The target is a DUF4404 family protein from Candidatus Methylospira mobilis.

Target sequence: MMEKIMSKSEISRALDALRQEIDQIENSAHDDKQRLLALLDTIEDSQEERTEAEAPHALLSEVSEALTEFEVKHPSITGILNDILVILGNSGI

Starting minibinder sequence: SIELLINLLEIVAKRIRFYIKLGLFKISPNGIKVVKFGVMLLIKAFKYIKKGEATPELREAFIEVFDLIKETAKENPKIKKEYEKLVKELEKIA

Here is the predicted structure of the unmutated complex.
């Protein structure tokens, strides 16, 4: 029980940090910003369902693709996304 | 689950190959995070292997990530440290 509660708190803090970093993206990178906001919404929706012990394969793949796509352009964001991938992965292994 | 572990190992392999292809291990702090995650996954996978509970798919994913980290360690001191920790942990389990 305590481990699950700490994991949810950990993911919530990571999602808050992610939103803060996305909000700082300049308008010149509008497409990147919108893509990352959509990903954030997808991750948040997966957490609200609360019926799944393991993150869906499709979600993990989507996060991994974003890490690859944004590694060079948005390294601080990809740092947070990597942390989220680890948190999501650890919940099922 | 073993299926999730296989999936995560495959993701790590793809990310390590991406970092190798673009030469990113020398310039990105995120590269070491990927390797550290891979090491944790390899340790968990090896426990299944030692118990005789591994599937062929898990063994294949293990070998791929292990070999990628071993090769990358040859030219990157931070990754070499992680590789040495991995080997030490696997020896404890074996």
């Amino acid at each position: 029980m305590m481990e699950k509660i700490m994991s949810k708190s950990e993911i919530s803090r990571a999602l808050d940090a992610l939103r803060q970093e996305i909000d700082q993206i300049e308008n010149s990178a509008h497409d990147d910003k919108q893509r990352l906001l959509a990903l954030l919404d997808t991750i948040e929706d997966s957490q609200e369902e609360r019926t799944e012990a393991e993150a869906p394969h499709a979600l993990l793949s989507e996060v991994s693709e974003a890490l690859t796509e944004f590694e060079v352009k948005h390294p601080s964001i990809t740092g947070i996304l990597n942390d989220i991938l680890v948190i999501l992965g650890n919940s099922g292994i | 689950s073993i299926e999730l572990l296989i999936n995560l190992l495959e993701i790590v392999a793809k990310r390590i190959r991406f970092y190798i292809k673009l030469g990113l291990f020398k310039i990105s702090p995120n590269g070491i995070k990927v390797v550290k995650f891979g090491v944790m996954l390899l340790i968990k996978a090896f426990k299944y292997i030692k118990k005789g509970e591994a599937t062929p798919e898990l063994r294949e994913a293990f070998i791929e990530v292990f070999d990628l980290i071993k090769e990358t360690a040859k030219e990157n001191p931070k990754i070499k440290k992680e590789y040495e920790k991995l080997v030490k942990e696997l020896e404890k389990i074996a």

All structures and binding outcomes here are computational predictions, not measurements.

## Step 1: N7S and N30S

In the starting binder, the first reference, Asn7 rests against target His57, while Asn30 hydrogen-bonds to target Glu71, Thr78 and the Pro75 backbone. The variant's predicted affinity sinks below that of the reference, which is retained. Ser7 hydrogen-bonds to target His57, but Ser30 keeps only the Glu71 bond. Serine may be too short to bridge several partners.

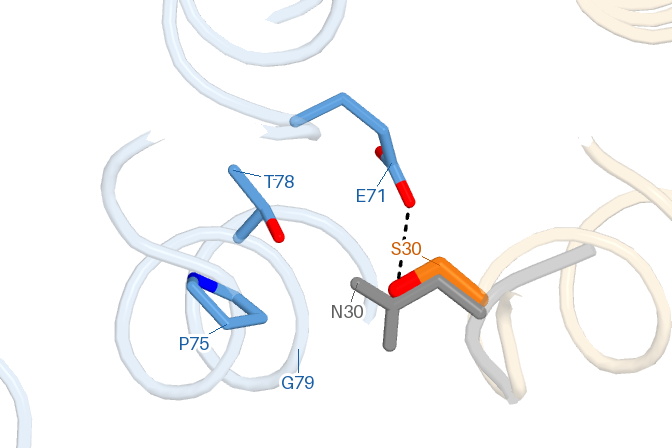
Binder N30S (old side chain gray, new orange) with target Glu71, Pro75, Thr78 and Gly79 (blue). Dashes in these pictures mark polar contacts in a single prediction; the text counts only contacts that most of the models share.

## Step 2: R15P and K33L

Binder Arg15 touches target Leu67 and hydrogen-bonds to Asn82; binder Lys33 meets target Gly79 and Asn82 and forms a salt bridge with Asp83. Given these replacements, the variant is expected to fall far short of the reference in binding, and it is dropped. It cannot be placed reliably on the target. Proline probably disrupts the first helix, and leucine cannot form a salt bridge.

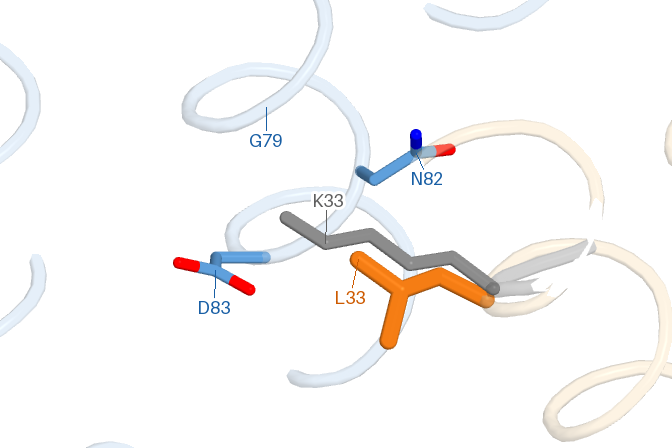
Binder K33L with target Gly79, Asn82 and Asp83.

## Step 3: I11N and Y19W

Binder Ile11 lies against target Leu60 and Ser64, and binder Tyr19 hydrogen-bonds to target Glu71. Compared with the reference, the variant's modelled binding is judged far worse, so neither replacement stays. Trp19 preserves the Glu71 bond, whereas Asn11 loses target Leu60. A polar amide may suit this partly hydrophobic spot poorly, though tryptophan's bulk could also contribute.

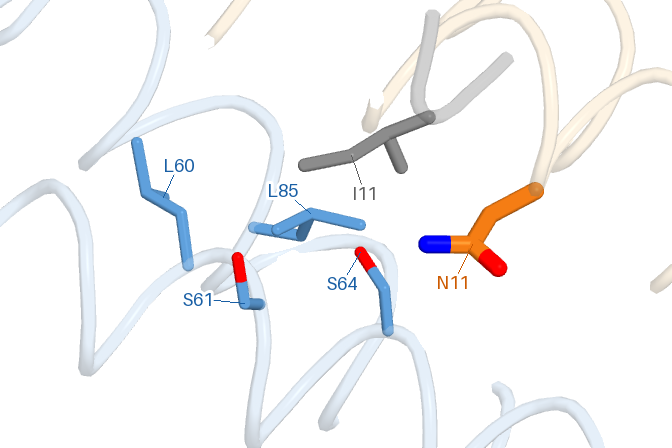
Binder I11N with target Leu60, Ser61, Ser64 and Leu85.

## Step 4: L4Q and L8T

On the binder's first helix, Leu4 contacts target Glu54, Gly92 and Ile93, and Leu8 contacts target Gly89 and Ile93. The model predicts improved binding, and this variant becomes the reference. Gln4 still meets target Glu54 and Ile93, while Thr8 adds a hydrogen bond to the target's Gly89 backbone. Binder Leu5 now reaches target Ile93, and binder Ile11 reaches target Ser61 and Leu85. Together, the replacements may let the helix settle more snugly.

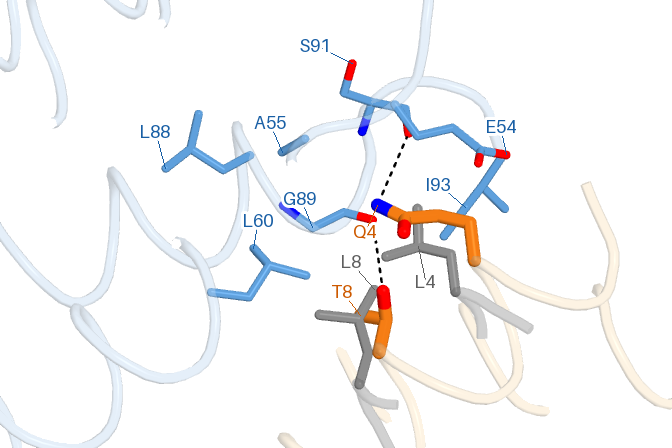
Binder L4Q and L8T with target residues including Glu54, Gly89 and Ile93.

## Step 5: N7F and V34I

Binder Asn7 touches target His57, while Val34, on the binder's second helix, only grazes target Asn82. With these replacements, interaction is predicted to be favored, and both carry forward into a new reference. Phe7 spans target His57 and Leu60, Ile34 sits against target Asn82, and binder Gln4 gains a hydrogen bond to His57. The larger nonpolar side chains probably fill the interface better, though their contributions cannot be separated.

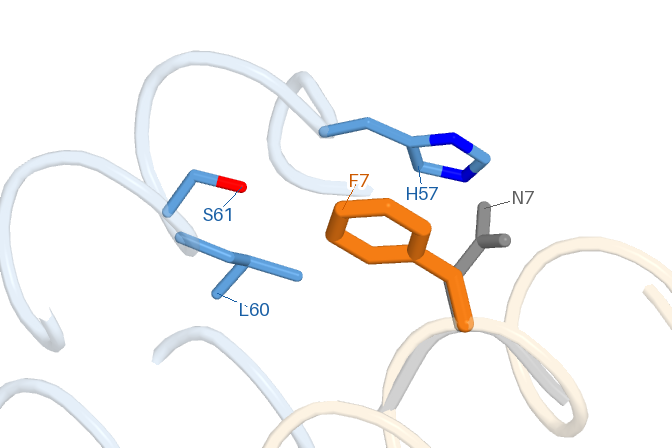
Binder N7F with target His57, Leu60 and Ser61.

## Step 6: N30Y and K44I

Binder Asn30 hydrogen-bonds to target Glu71, Thr78 and Asn82, and binder Lys44 leans on target Ile93. Calculations indicate that the pair disfavors complex formation, so the reference stands. Ile44 keeps the Ile93 contact, but Tyr30 lies against target Gly79 and Asn82 without those hydrogen bonds. Their loss is the likelier cost.

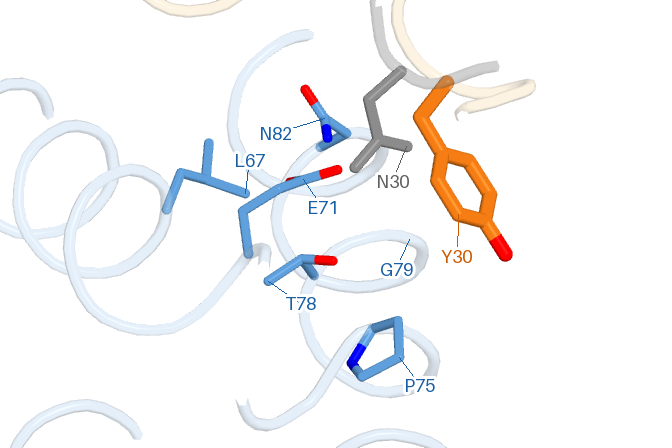
Binder N30Y with target residues including Glu71, Thr78, Gly79 and Asn82.

## Step 7: Q4I and L41F

Binder Gln4 touches target Glu54 and Ile93 and hydrogen-bonds to His57 and the Ala55 backbone; binder Leu41 just brushes target Ile93. Predicted affinity sinks far below the reference's, and the variant is dropped. Ile4 contacts only target His57, Phe41 meets target Gly89, and binder Thr8 loses Gly89 and Ile93. Both the missing hydrogen bonds and crowding by the new ring may matter.

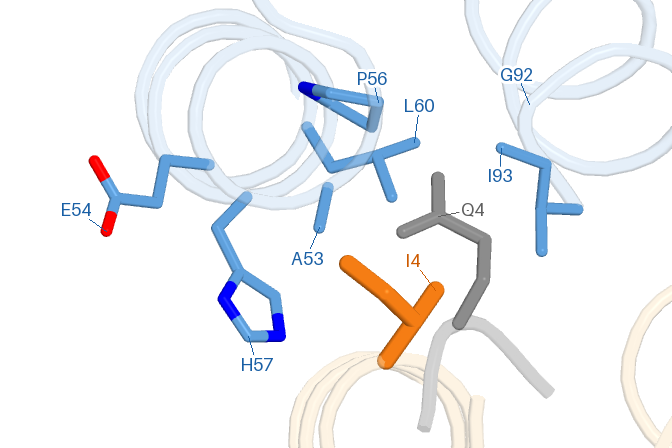
Binder Q4I with target residues including Glu54, His57 and Ile93.

## Step 8: E3G and T8I

Binder Glu3 scarcely reaches target His57, while binder Thr8 rests on target Gly89 and Ile93. The variant is expected to bind about as well as the reference, which stays in place. Gly3 remains peripheral, and Ile8 touches only target Gly89. The threonine hydroxyl seems dispensable here, unless the replacements offset each other.

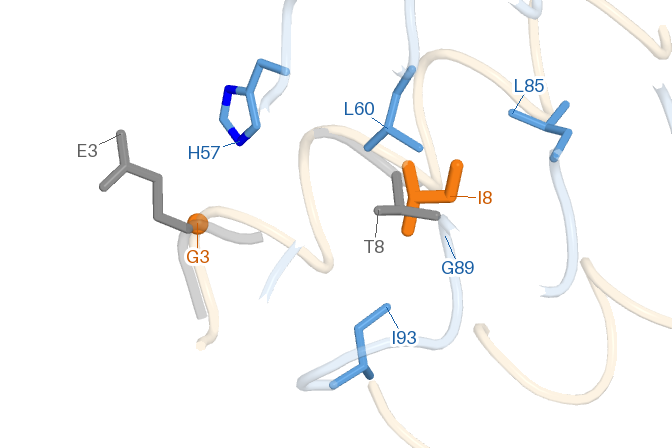
Binder T8I and E3G with target residues including His57, Gly89 and Ile93.

## Step 9: Q4K and K44A

Binder Gln4 hydrogen-bonds to target Ala55 and His57, and both it and binder Lys44 touch target Ile93. Modelled binding is judged worse than the reference's, and the pair is set aside. Lys4 bonds instead to the target backbone at Leu88 and Ser91. Ala44 hardly reaches target Ile93, which binder Thr8 also loses, so poorer coverage of that hydrophobic residue may explain the decline.

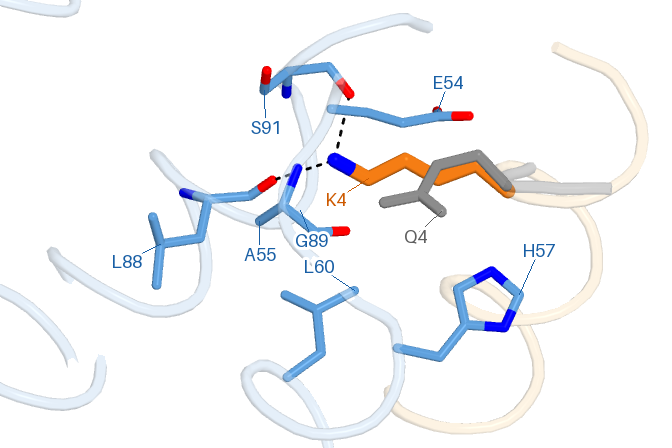
Binder Q4K with target residues including Ala55, His57, Leu88 and Ser91.

## Step 10: K33R and F37R

On the binder's second helix, Lys33 pairs with target Asp83, and Phe37 covers target Val86, Gly89 and Asn90. The model predicts severely impaired binding, so the reference is unchanged. No dependable bound arrangement emerges, leaving the new contacts unknown. A charged arginine is plausibly a poor substitute for an aromatic ring against target Val86.

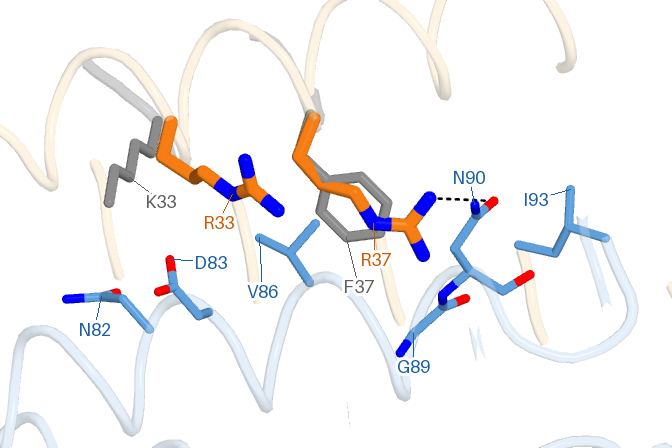
Binder F37R and K33R with target residues including Asp83, Val86, Gly89 and Asn90.

## Step 11: S1T and K33R

The binder's N-terminal Ser1 hydrogen-bonds to target Glu54 and the Gly92 backbone, and its Lys33 pairs with target Asp83. Interaction is predicted to be disfavored, and neither replacement is kept. Thr1 retains serine's bonds, but Arg33 only skims the target and loses the salt bridge. This suggests that lysine's geometry matters as well as its charge.

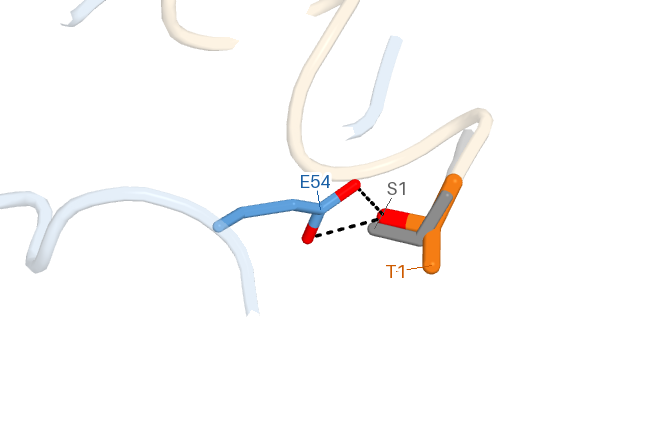
Binder S1T with target Glu54.

## Step 12: F18R and N30D

Binder Phe18 lies against target Thr68 and Glu71, and binder Asn30 bonds to target Glu71, Thr78 and Asn82. Calculations indicate that these replacements strongly disfavor complex formation, and they are dropped. Arg18 gains a salt bridge to target Glu71, but Asp30 bonds only to target Thr78, and binder Ile11 and Arg15 lose target Ser64. Aspartate lacks asparagine's side-chain hydrogen-bond donor and may repel Glu71.

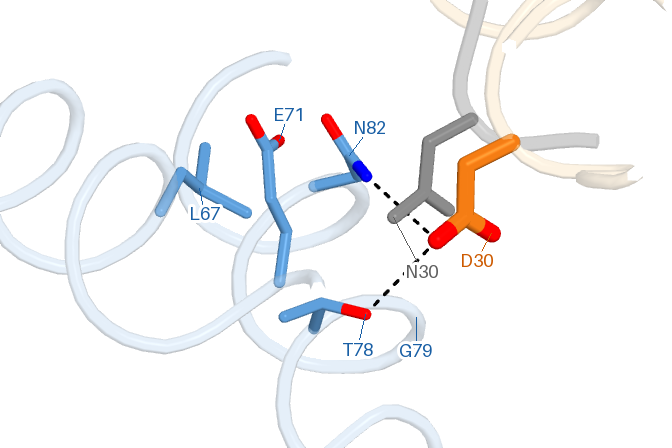
Binder N30D with target residues including Glu71, Thr78 and Asn82.

## Step 13: F7L and F37D

Binder Phe7 covers target His57 and Leu60, and binder Phe37 covers target Val86, Gly89 and Asn90. Computed affinity falls far below that of the reference, which is retained. The variant's position on the target is too uncertain to assign contacts. As in step 10, a charge at binder position 37 is a likely liability, though neither step isolates it.

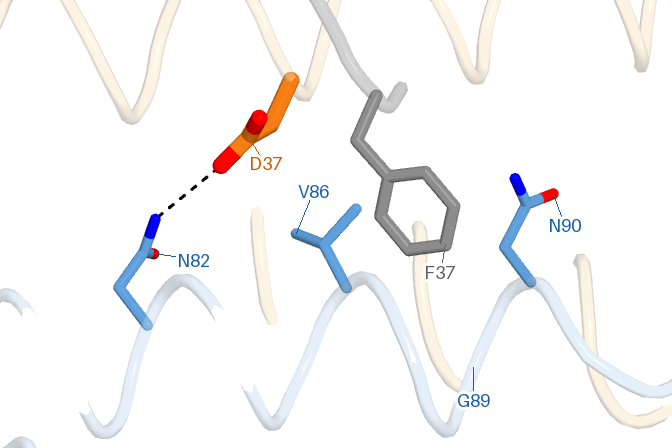
Binder F37D with target Asn82, Val86, Gly89 and Asn90.

## Step 14: S1V and F7R

Binder Ser1 bonds to target Glu54 and Gly92, while binder Phe7 rests on target His57 and Leu60. The variant is expected to fall short of the reference in binding and is set aside. Val1 trades the hydrogen bonds for contact with target Ile93, Arg7 loses target Leu60, and binder Gln4 loses its bonds to target Ala55 and His57. This end of the helix is probably less well anchored.

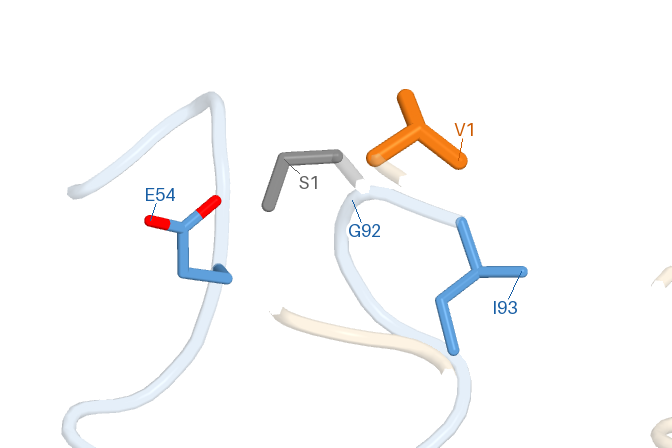
Binder S1V with target Glu54, Gly92 and Ile93.

## Step 15: I11M and I34D

Binder Ile11 contacts target Ser64 and Leu85, and binder Ile34 contacts target Asn82. Modelled binding is judged worse, so the reference stands. Met11 adds target Leu60, and Asp34 hydrogen-bonds to Asn82, gains that do not explain the result. Possible costs are binder Arg15 losing its bond to target Thr68 and a new negative charge near target Asp83.

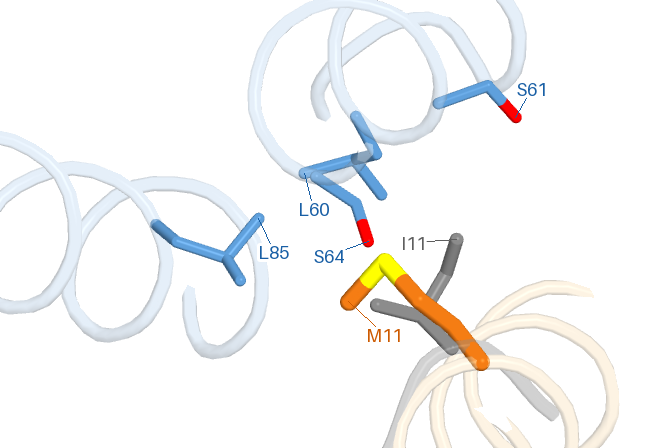
Binder I11M with target Leu60, Ser61, Ser64 and Leu85.

## Step 16: S1H and S28H

Both binder serines lie outside the helices, Ser1 bonding to target Glu54 and Gly92, and Ser28 to target Glu71. The model predicts impaired binding, and the pair is dropped. His28 keeps the Glu71 bond, but His1 makes only glancing contact, and binder Asn30 loses a bond to target Thr78. The rings may be too bulky for these polar networks.

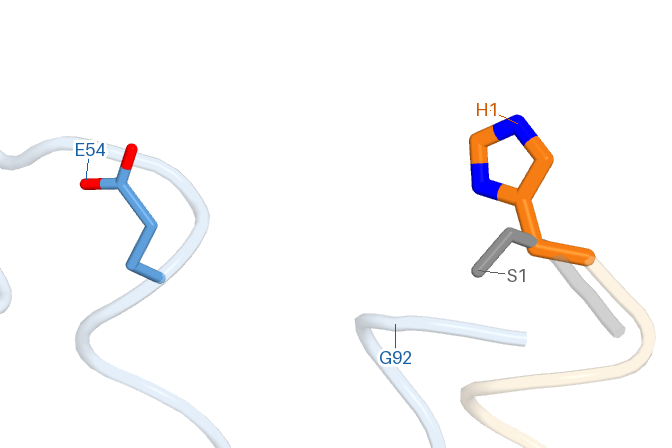
Binder S1H with target Glu54 and Gly92.

## Step 17: I11L and R15Q

Binder Ile11 and Arg15 both touch target Ser64 and Leu85; Arg15 also meets target Leu67 and hydrogen-bonds to Thr68 and the Ser64 backbone. Interaction is predicted to be strongly disfavored, leaving the reference unchanged. Leu11 exchanges target Leu85 for Leu60, while Gln15 keeps target Ser64 and Leu67 but misses Thr68 and Leu85. Isoleucine's shape and arginine's reach may both count.

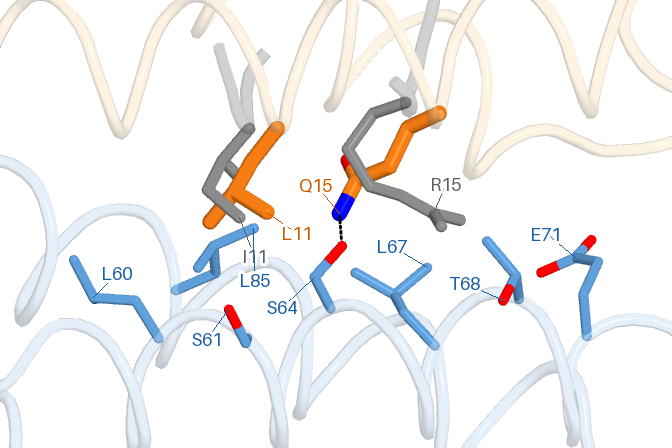
Binder R15Q and I11L with target residues including Leu60, Ser64, Thr68 and Leu85.

## Step 18: I11A and R15L

Binder Ile11 and Arg15 together cover target Ser64, Leu67, Thr68 and Leu85. Calculations indicate that these replacements strongly disfavor complex formation, and neither is kept. Ala11 makes no persistent contact, and Leu15 touches only target Leu67. The shorter side chains probably leave the center underfilled and short of hydrogen bonds.

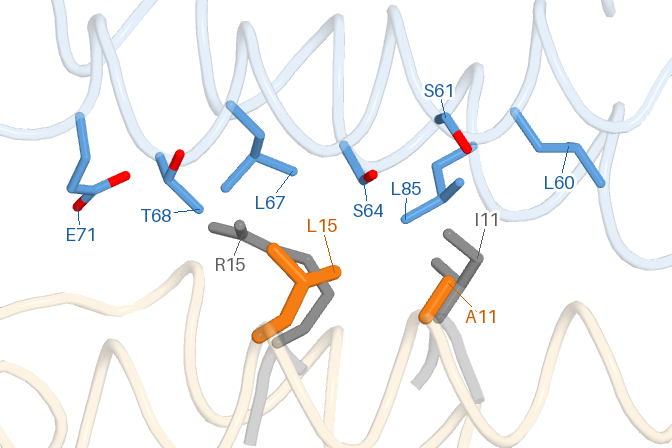
Binder R15L and I11A with target residues including Ser64, Leu67, Thr68 and Leu85.

## The resulting design

The best design is the reference from step 5. It carries L4Q, N7F, L8T and V34I and is predicted to bind far better than the starting design, with a confidently modelled interface.

Final sequence: SIEQLIFTLEIVAKRIRFYIKLGLFKISPNGIKIVKFGVMLLIKAFKYIKKGEATPELREAFIEVFDLIKETAKENPKIKKEYEKLVKELEKIA

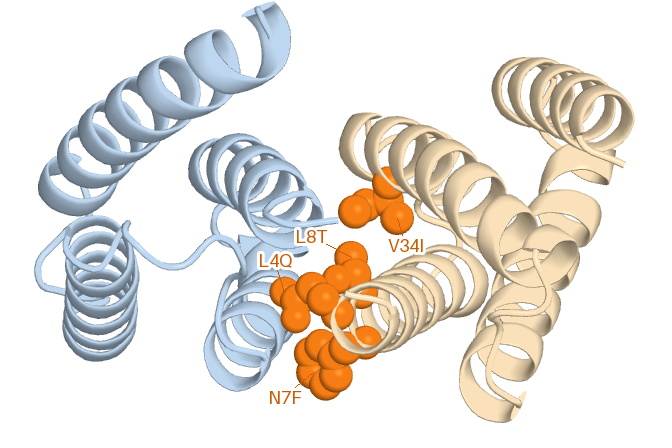
The final complex, with the target pale blue, the binder pale orange and side chains that differ from the start as orange spheres.

## What the predictions favor

Because replacements come in pairs, preferences at single positions are inferences. The predictions favor a nonpolar core on the binder: Phe7 against target His57 and Leu60, Ile11 against target Ser64 and Leu85, Ile34 against target Asn82, and Phe37 over target Val86, Gly89 and Asn90. Binder Arg15 supplies both a long packing surface and hydrogen bonds.

At the edges, they favor well-fitted polar groups. At one end, these are a small hydroxyl residue at binder position 1 for target Glu54 and glutamine at position 4 for target Ala55 and His57. At the other, they are binder Asn30 for target Glu71 and Thr78 and binder Lys33 for target Asp83. Binder Phe18, Tyr19 and Ser28 surround target Glu71, binder Lys44 helps cover target Ile93, and binder position 8 appears to accept threonine or isoleucine.

The predictions argue against a charge at binder position 37, a shorter side chain or proline at 15, a small or polar residue at 11, and aspartate at 30 or 34. They also disfavor giving up an established hydrogen-bond network for an isolated new contact.